Engineer: What is the target, and what are we starting from? I have two sequences, with residues numbered sequentially along each chain.

Target, the divalent-cation tolerance protein CutA from Planctomycetaceae, possibly only one domain of it: MSAAVVYVTMPSSEQAESLAQIVVTERLAACANIVPQIKSVYRWEEEVQTADECLVYFKTSQDRVQGLIARVQELHEYEVPCITSWPITKILPEYFSWIQDSTSSP

Starting binder, an antibody Fv with a heavy and a light variable domain: VH: QVQLVESGPALVKPTQTLTLTCSFSGFSLSPDSPSVSWIRQPPGKALEWLALIKRSGVKQYSSSLKTRLTISKDTSKSQVVLTMTNMDPVDTATYYCARRIGGIFSSKYGLGLWGRGTLVTVSS VL: QPVLTQPPSASGTPGQRVTISCSGSSSNVLGSSVSWYQQVPGTAPKLLIYGDDKRASGVPDRFSGSKSATSASLAISGLQSEDEADYYCAALALSLTLQLVFGGGTKLTVL

This is the structural model for those sequences.
Amino acid sequence: MSAAVVYVTMPSSEQAESLAQIVVTERLAACANIVPQIKSVYRWEEEVQTADECLVYFKTSQDRVQGLIARVQELHEYEVPCITSWPITKILPEYFSWIQDSTSSP
Amino acid sequence: QVQLVESGPALVKPTQTLTLTCSFSGFSLSPDSPSVSWIRQPPGKALEWLALIKRSGVKQYSSSLKTRLTISKDTSKSQVVLTMTNMDPVDTATYYCARRIGGIFSSKYGLGLWGRGTLVTVSS
Amino acid sequence: QPVLTQPPSASGTPGQRVTISCSGSSSNVLGSSVSWYQQVPGTAPKLLIYGDDKRASGVPDRFSGSKSATSASLAISGLQSEDEADYYCAALALSLTLQLVFGGGTKLTVL
């Protein structure tokens, strides 16, 4: 079993904080790191556009990733939110144990 | 030109199930179609959101009415359907469907296109 | 339960500036962008403002929106008789689910 990061952009820090609280409380992630202000640059409808957003890094166990993505999609304001995942290839062992404990049923 | 048209009007008896259809003309429902919401307004009262369905099929319901509501879409018919169970005279209202303004990656939210509304009367 | 609160009524005379407030019961109800709707009696609502301060297509620039952490405002400058209508704020609130919340509405009378 490995750990993973789930990377999410949010329209505001208030929504990011609310999302993080829900997801961690529901044990879909062990923790969330919130970057309260980012600039997003992207192509849409043949134009390069910019937006001010907030970034959330969730740390979770690999077996929770699909459930976390689905839950974030339900709670997300955007029609097609940025939700991506990647595995954690190296991790402090005690931190990994803590992630597993925090995402397991009580 | 895209238009939304609610089915109805409807006369419904207490305890019956209401089914409303929002039909799109000028465009079909597609992967790029923005989310659709249902909103109601009792006579002389405020707007009340009922449910939404995203382009992806993700659904959300008003917390107070969740047990009575089902929303679905049929992209082949360009329709969104709302079902509300156990109707009561207090549910008498004009029911609207409305579409979110475009912008898939935008934080800018608003209901930019509204149907004309349909009156649903619940009486014995 | 997230709530948006508006004054039940507002009034002004032609040419004046009127503001309509919208305050949230908690910070998470105004955490998303705010939209404003105009409803002339007997008609469907019409989007005026979205994204806190962006005017919808075809809306005159005398309508403007703003937001702080705890409240949002719709301002109408150069008030005209056709502005007599009901006005609603709305926002997405995130608690256990994502909810679209409307304010109670403000009846604007043009004297």
């Amino acid at each position: 079993m490995s750990a993973a990061v789930v990377y999410v952009t949010m329209p505001s820090s208030e929504q990011a904080e609310s999302l993080a609280q829900i997801v961690v409380t529901e044990r879909l992630a062990a923790c969330a790191n919130i970057v309260p202000q980012i600039k997003s640059v992207y192509r849409w409808e043949e134009e390069v556009q910019t937006a001010d957003e907030c970034l959330v890094y969730f740390k979770t166990s690999q077996d929770r990733v699909q459930g976390l993505i689905a839950r974030v999609q339900e709670l997300h304001e955007y029609e097609v939110p940025c939700i991506t995942s990647w595995p954690i290839t190296k991790i402090l062992p005690e931190y990994f144990s803590w992630i597993q404990d925090s995402t397991s049923s009580p | 030109q895209v238009q939304l048209v609610e089915s109805g009007p409807a006369l419904v008896k207490p305890t019956q199930t209401l089914t409303l259809t929002c039909s799109f003309s000028g465009f079909s429902l597609s992967p790029d179609s923005p989310s659709v919401s249902w909103i109601r307004q009792p006579p002389g009262k405020a707007l009340e959101w009922l449910a939404l369905i995203k382009r992806s099929g993700v659904k959300q319901y008003s917390s107070s009415l969740k047990t009575r509501l089902t929303i679905s879409k049929d992209t082949s018919k360009s329709q969104v359907v709302l079902t509300m169970t156990n109707m009561d005279p207090v549910d008498t209202a004009t029911y609207y469907c409305a579409r979110r303004i475009g912008g898939i990656f935008s934080s800018k939210y608003g209901l930019g296109l509204w149907g004309r509304g349909t009156l649903v009367t619940v009486s014995s | 339960q997230p709530v948006l609160t508006q004054p039940p009524s507002a009034s002004g005379t032609p040419g004046q500036r009127v503001t309509i407030s919208c305050s949230g019961s908690s910070s998470n109800v105004l955490g998303s962008s705010v939209s404003w709707y105009q409803q002339v009696p007997g008609t469907a609502p019409k989007l005026l403002i979205y994204g806190d301060d962006k005017r919808a297509s075809g809306v005159p620039d005398r309508f403007s929106g703003s937001k702080s952490a705890t409240s949002a405002s719709l301002a109408i400058s150069g008030l005209q008789s056709e502005d007599e209508a009901d006005y609603y704020c709305a926002a997405l609130a995130l608690s256990l689910t994502l909810q679209l919340v409307f304010g109670g509405g403000t009846k604007l009378t043009v004297l």

Analyst: CutA is the target, and I'll prefix binder residues H: or L:, so any residue without a prefix belongs to the target. The site combines two helical stretches (Glu14 to Ile22 and Arg71 to Leu75), strand residues including Tyr42, Trp44 and Glu53, and the loop from His76 to Val80. It is rich in glutamates, with aromatic rings among them. In the starting model, H:Arg100 forms a salt bridge with Glu79, H:Ile104 and H:Phe105 pack against Trp44, and L:Leu94 packs against the helices. These structures and verdicts are all computed, not measured, and any predicted effect on binding could be wrong.

Engineer: The first candidate is H:Ser106Arg, in CDR-H3. The serine makes only marginal contact with Tyr78. Is the edit predicted to be harmful or helpful to the complex with CutA?

Analyst: Helpful, by prediction, so it joins the template. H:Arg106 packs against Tyr42, Glu53 and Tyr78 and forms a salt bridge with Glu53. The likely reason is charge: a positive side chain now meets an acidic one.

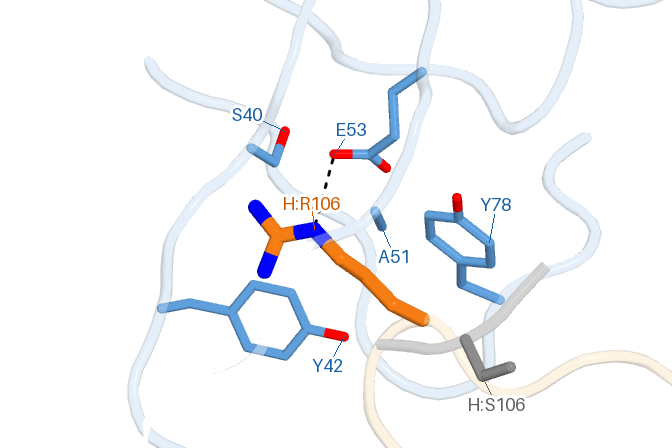
Close-up of H:Ser106Arg with target residues Ser40, Tyr42, Ala51, Glu53 and Tyr78; the old side chain is gray, the new one orange and the target's residues blue. Here and below, any dashes link polar atoms that lie close in one sampled model; a bond that most other predictions lack is treated as absent in the text.

Engineer: Next come H:Pro34Tyr in CDR-H1 and H:Arg55Asn in CDR-H2. The proline just grazes Glu79, while H:Arg55 hydrogen-bonds to Glu79 through its backbone. Would this pair be expected to raise or lower the predicted binding?

Analyst: Neither; predicted binding is about unchanged, and the template stays as it was. H:Tyr34 still only grazes Glu79, and H:Asn55 keeps the backbone hydrogen bond. That bond doesn't depend on the arginine side chain, which may be why its loss costs little. H:Lys54 also gains packing on Glu79.

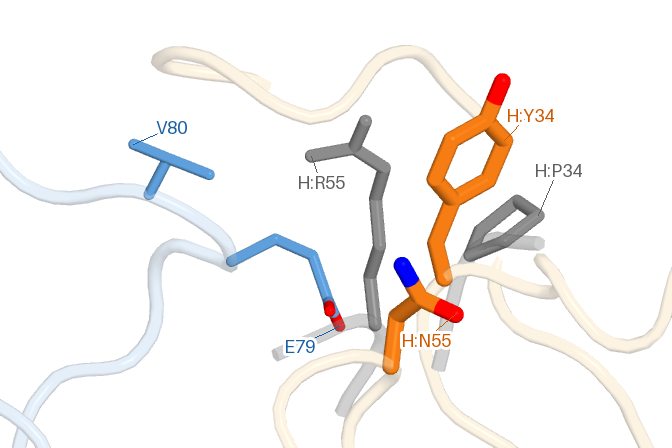
Close-up of H:Arg55Asn and H:Pro34Tyr with target residues Glu79 and Val80.

Engineer: This candidate has four edits: H:Ser35Gly (CDR-H1), H:Gln60Asn (CDR-H2), H:Phe105Arg and H:Arg106Ser (both CDR-H3). H:Ser35 hydrogen-bonds to Glu79 through both backbone and side chain, and H:Gln60 to the backbone of Glu74. H:Phe105 packs on Tyr42 and Trp44, and H:Arg106 holds its salt bridge with Glu53. What is the predicted consequence?

Analyst: None, or close to it, so the template is unchanged. H:Gly35 keeps only the backbone bond, and H:Asn60 still reaches the backbone of Glu74. H:Arg105 takes over the salt bridge with Glu53, while H:Ser106 has only slight contact with Glu77 and Tyr78. Moving the positive charge one position along probably offsets some of the lost packing.

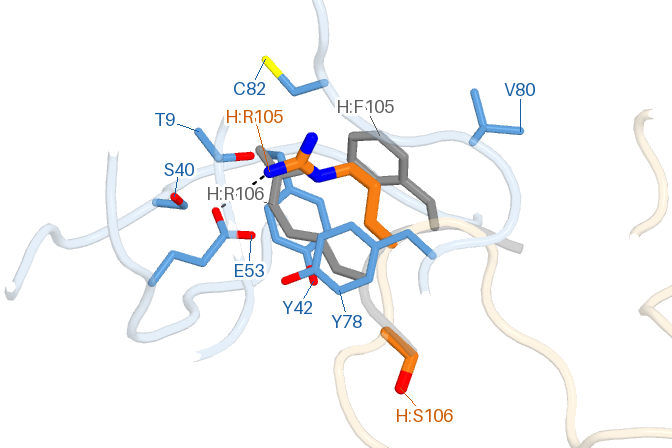
Close-up of H:Phe105Arg and H:Arg106Ser with target residues Thr9, Ser40, Tyr42, Glu53, Tyr78, Val80 and Cys82.

Engineer: Now H:Phe105Leu and H:Tyr109Lys, both in CDR-H3. The phenylalanine packs on Tyr42 and Trp44, the tyrosine on Glu77. I would like to ask, if you don't mind, whether this pair is bad news for the predicted binding.

Analyst: Neither good nor bad, according to the prediction, and the template stands. H:Leu105 packs on Trp44 and Val80, but H:Lys109 has no steady contact, and H:Arg100 loses its salt bridge with Glu79. In exchange, H:Ile104 gains a backbone hydrogen bond with Glu79 and L:Leu98 packs on Glu77. These gains may balance the losses.

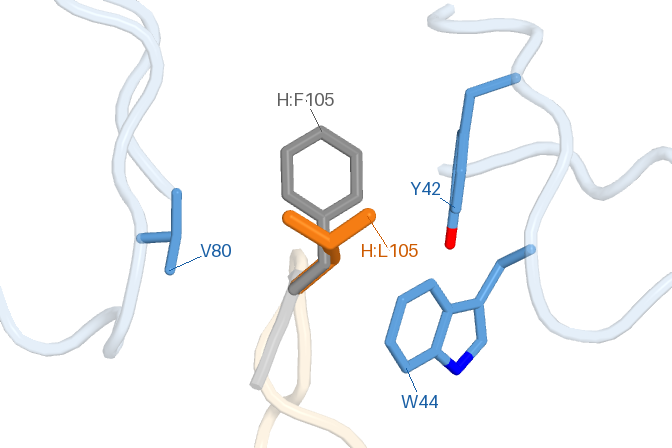
Close-up of H:Phe105Leu with target residues Tyr42, Trp44 and Val80.

Engineer: The next candidate combines H:Phe105Ile, H:Lys108Ser and H:Tyr109Phe in CDR-H3 with L:Leu30Val in CDR-L1. H:Phe105 and H:Tyr109 have the contacts just described; H:Lys108 and L:Leu30 have no steady ones. Harmful or helpful, by prediction?

Analyst: Helpful, on the model's reckoning, and all four edits are carried forward. H:Ile105 still packs on Tyr42 and Trp44. H:Phe109 keeps its packing on Glu77 and adds a backbone hydrogen bond to it, while H:Ile104 gains one with Glu79. H:Ser108 and L:Val30 make only slight contact. The extra hydrogen bonds may explain the gain, but no single edit can claim it.

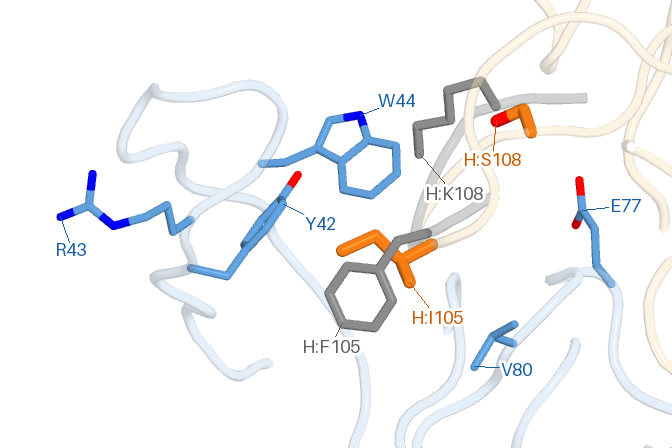
Close-up of H:Phe105Ile and H:Lys108Ser with target residues Tyr42, Arg43, Trp44, Glu77 and Val80.

Engineer: Against that template, consider H:Ser35His, H:Lys54Asn, H:Ile105Val and H:Ser107Trp. H:Ser35 bonds to Glu79, H:Lys54 to the backbones of Gln73 and His76, and H:Ile105 packs on Tyr42 and Trp44. H:Ser107, in CDR-H3, makes slight contact with Glu77 and Tyr78. Are these edits predicted to strengthen binding or weaken it?

Analyst: Weaken it, according to the prediction, and by a large margin. The template is kept. The model can't place this binder reliably, so there are no new contacts to interpret. Two small serines become bulky rings, which may disrupt the fit, but the four edits can't be separated here.

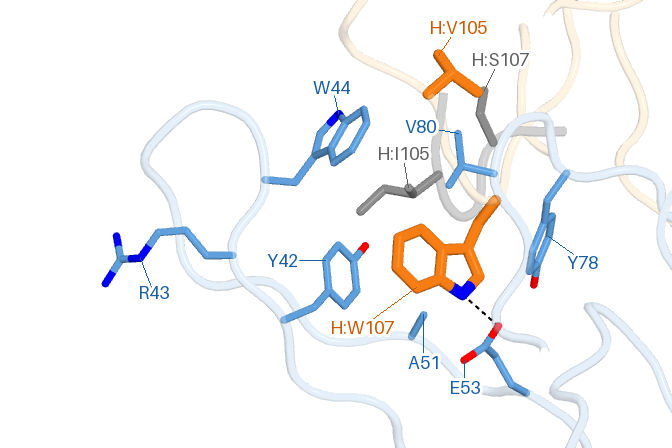
Close-up of H:Ser107Trp and H:Ile105Val with target residues Tyr42, Arg43, Trp44, Ala51, Glu53, Tyr78 and Val80.

Engineer: Next are H:Arg106Gly and L:Val34Thr, the latter in CDR-L1. H:Arg106 packs on Tyr42, Glu53 and Tyr78 and has the salt bridge with Glu53; L:Val34 touches nothing steadily. Describe the predicted consequence.

Analyst: Decline, so neither edit is kept. H:Gly106 merely skims Tyr78, and L:Thr34 still has no steady contact. The light chain gains backbone hydrogen bonds from L:Gly31 to Ser12 and L:Leu94 to Ser18, apparently not enough to compensate. Losing the charge opposite Glu53 is the likeliest cause.

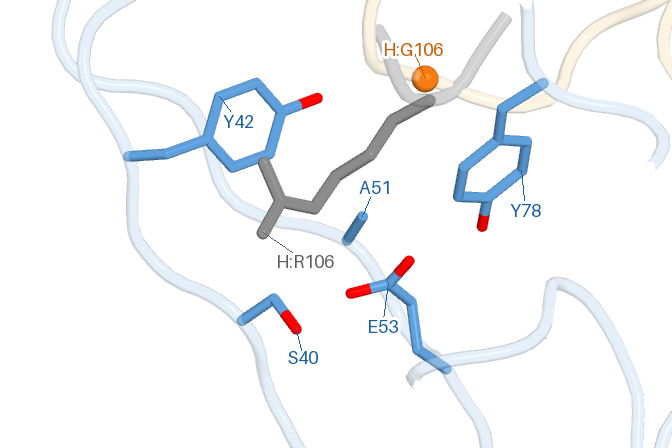
Close-up of H:Arg106Gly with target residues Ser40, Tyr42, Ala51, Glu53 and Tyr78.

Engineer: Now H:Arg55Gly, H:Ile104Phe, and two CDR-L3 edits, L:Thr97Lys and L:Leu98Pro. H:Arg55 packs on Glu79 and Val80 and has its backbone bond to Glu79. H:Ile104 packs on Trp44, Glu79 and Val80, with backbone bonds to the last two. The light-chain pair makes slight contact around Leu75. Might I ask whether the prediction is bad news for the binder?

Analyst: Yes, very bad news in the prediction, and the template is retained. H:Gly55 loses its hydrogen bond, and H:Phe104 packs on Trp44 and Val80 but loses both backbone bonds. L:Pro98 packs on Leu75, while L:Lys97 has no steady contact. The lost hydrogen bonds probably matter, though which edit does most harm is unclear.

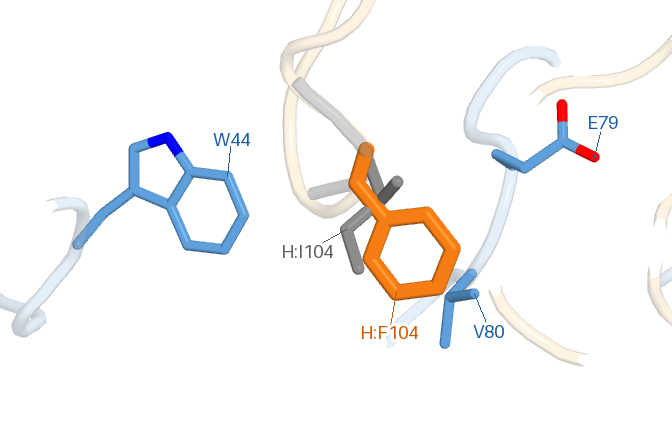
Close-up of H:Ile104Phe with target residues Trp44, Glu79 and Val80.

Engineer: A single edit this time: H:Ser30Asp, in CDR-H1. The serine has no steady contact with the target. Harmful or helpful, as computed?

Analyst: Neither; it's computed as roughly neutral, and the template doesn't change. H:Asp30 doesn't touch the target either, which fits the small effect. H:Ile104 loses its backbone bond with Glu79 in this model, without a visible penalty.

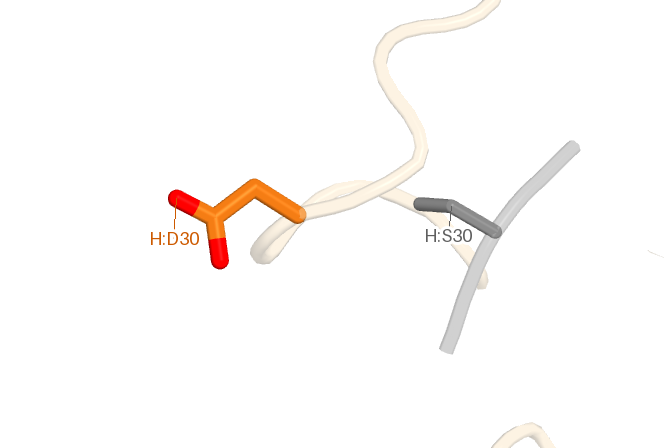
Close-up of H:Ser30Asp, with the old binder laid onto the new pose and no target residue close enough to be drawn.

Engineer: Next is H:Ser107Trp on its own. The serine lies lightly against Glu77 and Tyr78. Is predicted binding raised or lowered?

Analyst: Lowered, the prediction says, so the serine stays. H:Trp107 does pack on Ser40, Tyr42, Ala51, Glu53 and Tyr78. However, H:Ile104 loses its packing on Glu79 and its backbone bonds with Glu79 and Val80. The large ring probably gains surface at the expense of its neighbor's better contacts.

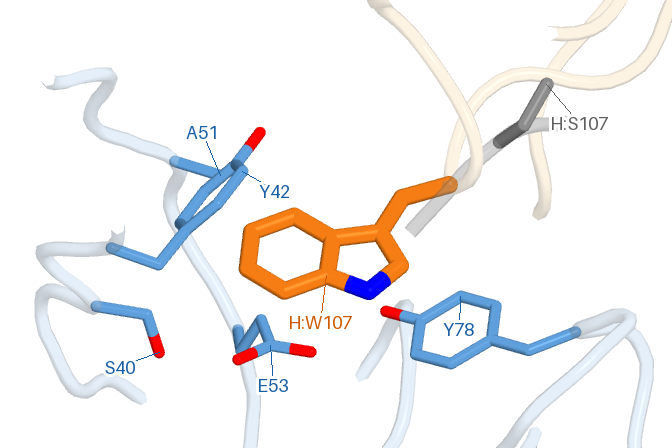
Close-up of H:Ser107Trp with target residues Ser40, Tyr42, Ala51, Glu53 and Tyr78.

Engineer: Now H:Phe109Arg with L:Ser33Asn, the second in CDR-L1. H:Phe109 packs on and backbone-bonds to Glu77, and L:Ser33 hydrogen-bonds to the same residue. A verdict on the expected consequence?

Analyst: Decline, by prediction, and the template holds. L:Asn33 keeps its hydrogen bond, but H:Arg109 has no steady contact. Opposite charge alone doesn't seem to replace what the aromatic residue provided near Glu77.

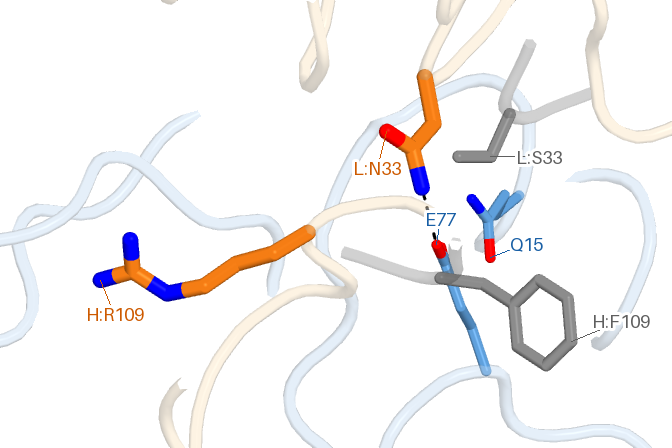
Close-up of L:Ser33Asn and H:Phe109Arg with target residues Gln15 and Glu77.

Engineer: This candidate has H:Gln60Asn, H:Ile104Leu and, in CDR-L3, L:Leu100Val. H:Gln60 bonds to the backbone of Glu74, H:Ile104 has its packing and backbone bonds around Trp44, Glu79 and Val80, and L:Leu100 has no steady contact. Is this bad news for the predicted binding, if I may ask?

Analyst: No, it's good news as predicted, and all three edits enter the template. H:Asn60 keeps the bond to Glu74. H:Leu104 packs on Trp44 and keeps the backbone bond with Val80, but not the one with Glu79. H:Lys54 now packs on Glu79 and H:Ile105 on Val80; L:Val100 remains without steady contact. The contacts don't clearly explain the improvement.

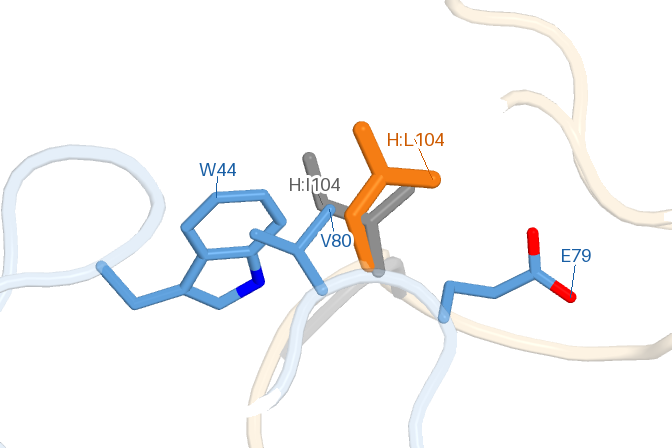
Close-up of H:Ile104Leu with target residues Trp44, Glu79 and Val80.

Engineer: Next, H:Pro34Lys and L:Ala56Pro, the latter in CDR-L2. H:Pro34 only grazes Glu79, and L:Ala56 touches nothing steadily. Is the pair predicted to be harmful or helpful?

Analyst: Helpful, the prediction says, and both are carried forward. H:Lys34 still only grazes Glu79, and L:Pro56 has no steady contact. Elsewhere, L:Ser32 hydrogen-bonds to Gln15 and L:Lys67, in the framework, forms a salt bridge with Glu14, while H:Lys54 loses its packing on Glu79. A positive charge near Glu79 may help, but the pair isn't separated.

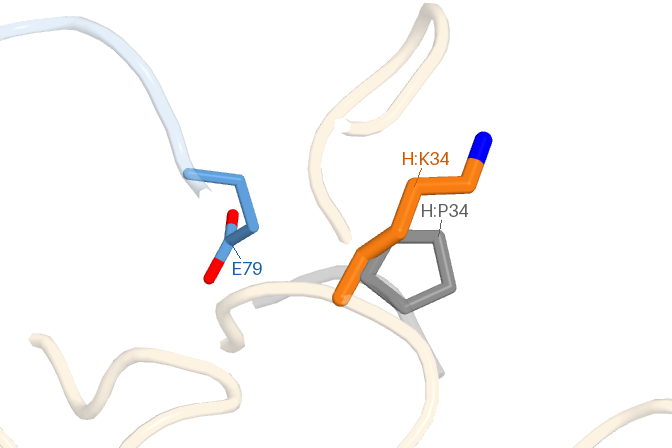
Close-up of H:Pro34Lys with target residue Glu79.

Engineer: Now H:Ser35His, H:Leu104Trp, H:Phe109Glu and L:Ser95Phe, the last in CDR-L3. H:Ser35 has its two bonds to Glu79, H:Leu104 packs on Trp44 and Glu79 with backbone bonds to Glu79 and Val80, H:Phe109 contacts Glu77, and L:Ser95 brushes Ile22. Does predicted binding rise or fall?

Analyst: It falls, and steeply, in the prediction; the template is unaltered. H:His35 just grazes Glu79, H:Trp104 keeps only packing on Trp44, and L:Phe95 has no steady contact. H:Glu109 puts a negative charge close to Glu77, where repulsion is a plausible contributor among several losses.

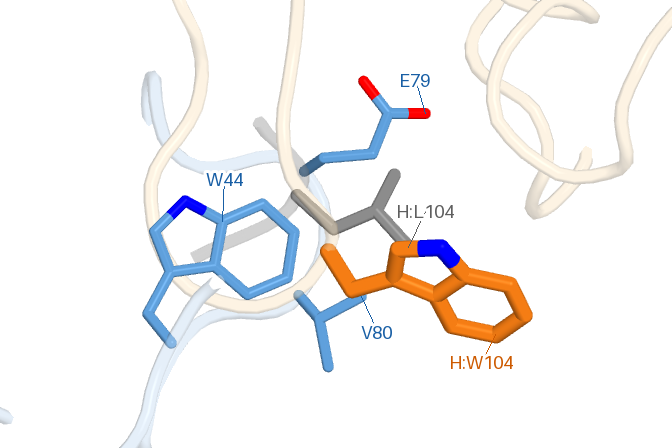
Close-up of H:Leu104Trp with target residues Trp44, Glu79 and Val80.

Engineer: Another set of four: H:Ser33Thr in CDR-H1, H:Ile105His, H:Ser108Glu and L:Ser33Lys. H:Ile105 packs on Tyr42, Trp44 and Val80, and L:Ser33 bonds to Glu77. H:Ser108 only skims Glu77, and H:Ser33 has no steady contact. What is the predicted effect?

Analyst: Decline, as modelled, so the template remains. H:His105 packs on Trp44 and Val80 and bonds to the backbone of Val80, but no longer packs on Tyr42. L:Lys33 loses the bond to Glu77, and H:Phe109 loses both its contacts there. H:Glu108 still skims Glu77, and H:Thr33 remains without steady contact. Added negative charge near Glu77 may contribute, but the edits are not separated.

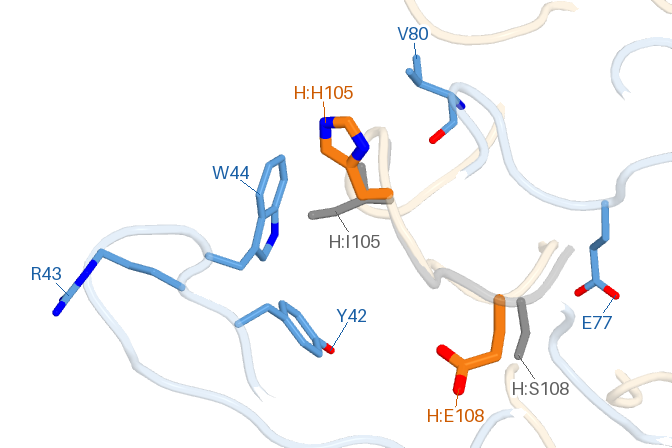
Close-up of H:Ile105His and H:Ser108Glu with target residues Tyr42, Arg43, Trp44, Glu77 and Val80.

Engineer: Then H:Pro31Thr alone, in CDR-H1. The proline makes no steady contact. Is the prediction bad news for the binder, would you say?

Analyst: Neither bad nor good; predicted binding is about the same, and the template is kept. H:Thr31 also makes no steady contact. The model loses L:Ser32's contacts with Gln15 and L:Lys67's salt bridge with Glu14, so those contacts may matter little.

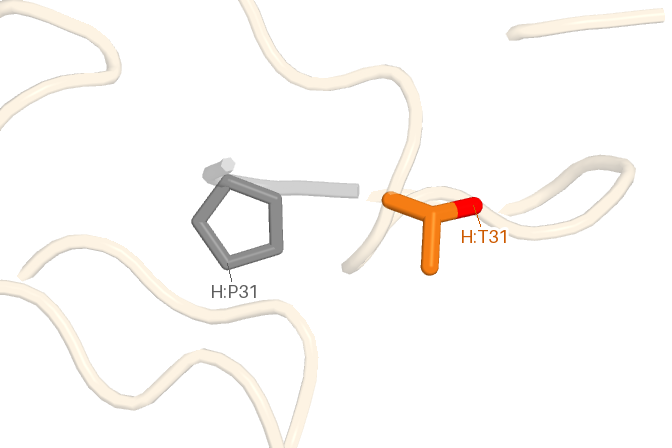
Close-up of H:Pro31Thr, with the old binder laid onto the new pose and no target residue close enough to be drawn.

Engineer: Which design comes out best overall?

Analyst: The template as it stood after H:Pro34Lys and L:Ala56Pro. It is predicted to be far better than the start, with a confidently modelled interface.

Final design, heavy then light domain: VH: QVQLVESGPALVKPTQTLTLTCSFSGFSLSPDSKSVSWIRQPPGKALEWLALIKRSGVKNYSSSLKTRLTISKDTSKSQVVLTMTNMDPVDTATYYCARRIGGLIRSSFGLGLWGRGTLVTVSS VL: QPVLTQPPSASGTPGQRVTISCSGSSSNVVGSSVSWYQQVPGTAPKLLIYGDDKRPSGVPDRFSGSKSATSASLAISGLQSEDEADYYCAALALSLTLQVVFGGGTKLTVL

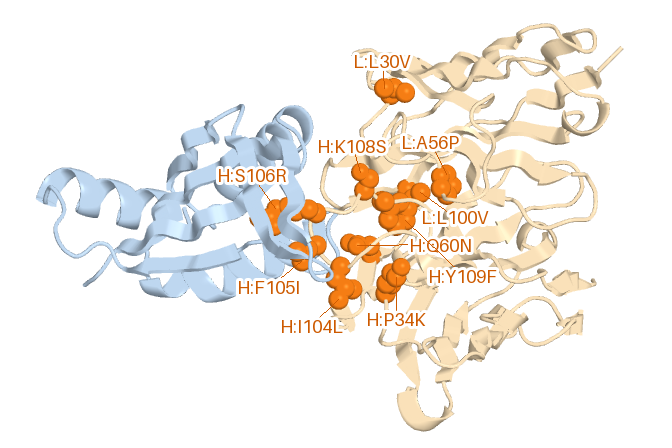
The whole final complex, with the target pale blue, the binder pale orange and the side chains that differ from the start shown as orange spheres.

Engineer: So what does this target want from a binder?

Analyst: The predictions favor a CDR-H3 that matches charge and packing to each part of the site. At H:106, they favor arginine facing Glu53. Adding it alone is predicted to help, and removing it alongside a contact-free light-chain edit is predicted to hurt. A neighboring arginine at H:105 may partly substitute.

H:104 and H:105 suit medium-sized aliphatic side chains against Trp44, with Tyr42 and Val80 nearby. Phenylalanine and tryptophan at H:104 appear only in sets predicted to be much weaker, so the warning against them is tentative. H:107 should stay small, since tryptophan is predicted to be unfavorable there even alone. At H:109, an aromatic residue by Glu77 looks best; arginine and glutamate both occur in candidates predicted to be weaker, though lysine occurs in a neutral one.

Around Glu79, serine at H:35 is a sound choice. Glycine is tolerated in one set, while histidine appears only in two that are predicted to be very poor. Asparagine or glutamine at H:60 can reach the backbone of Glu74. On the light chain, serine or asparagine at L:33 can bond to Glu77, and L:Leu94 offers the helices a greasy side chain, though no edit tests it.

The predictions favor avoiding extra negative charge near Glu77 and bulky rings where a small residue fits. Don't expect much from H:30 or H:31, which lie away from the target. And don't judge by contact alone: H:Trp107 touches more of the target, yet is predicted to bind less well.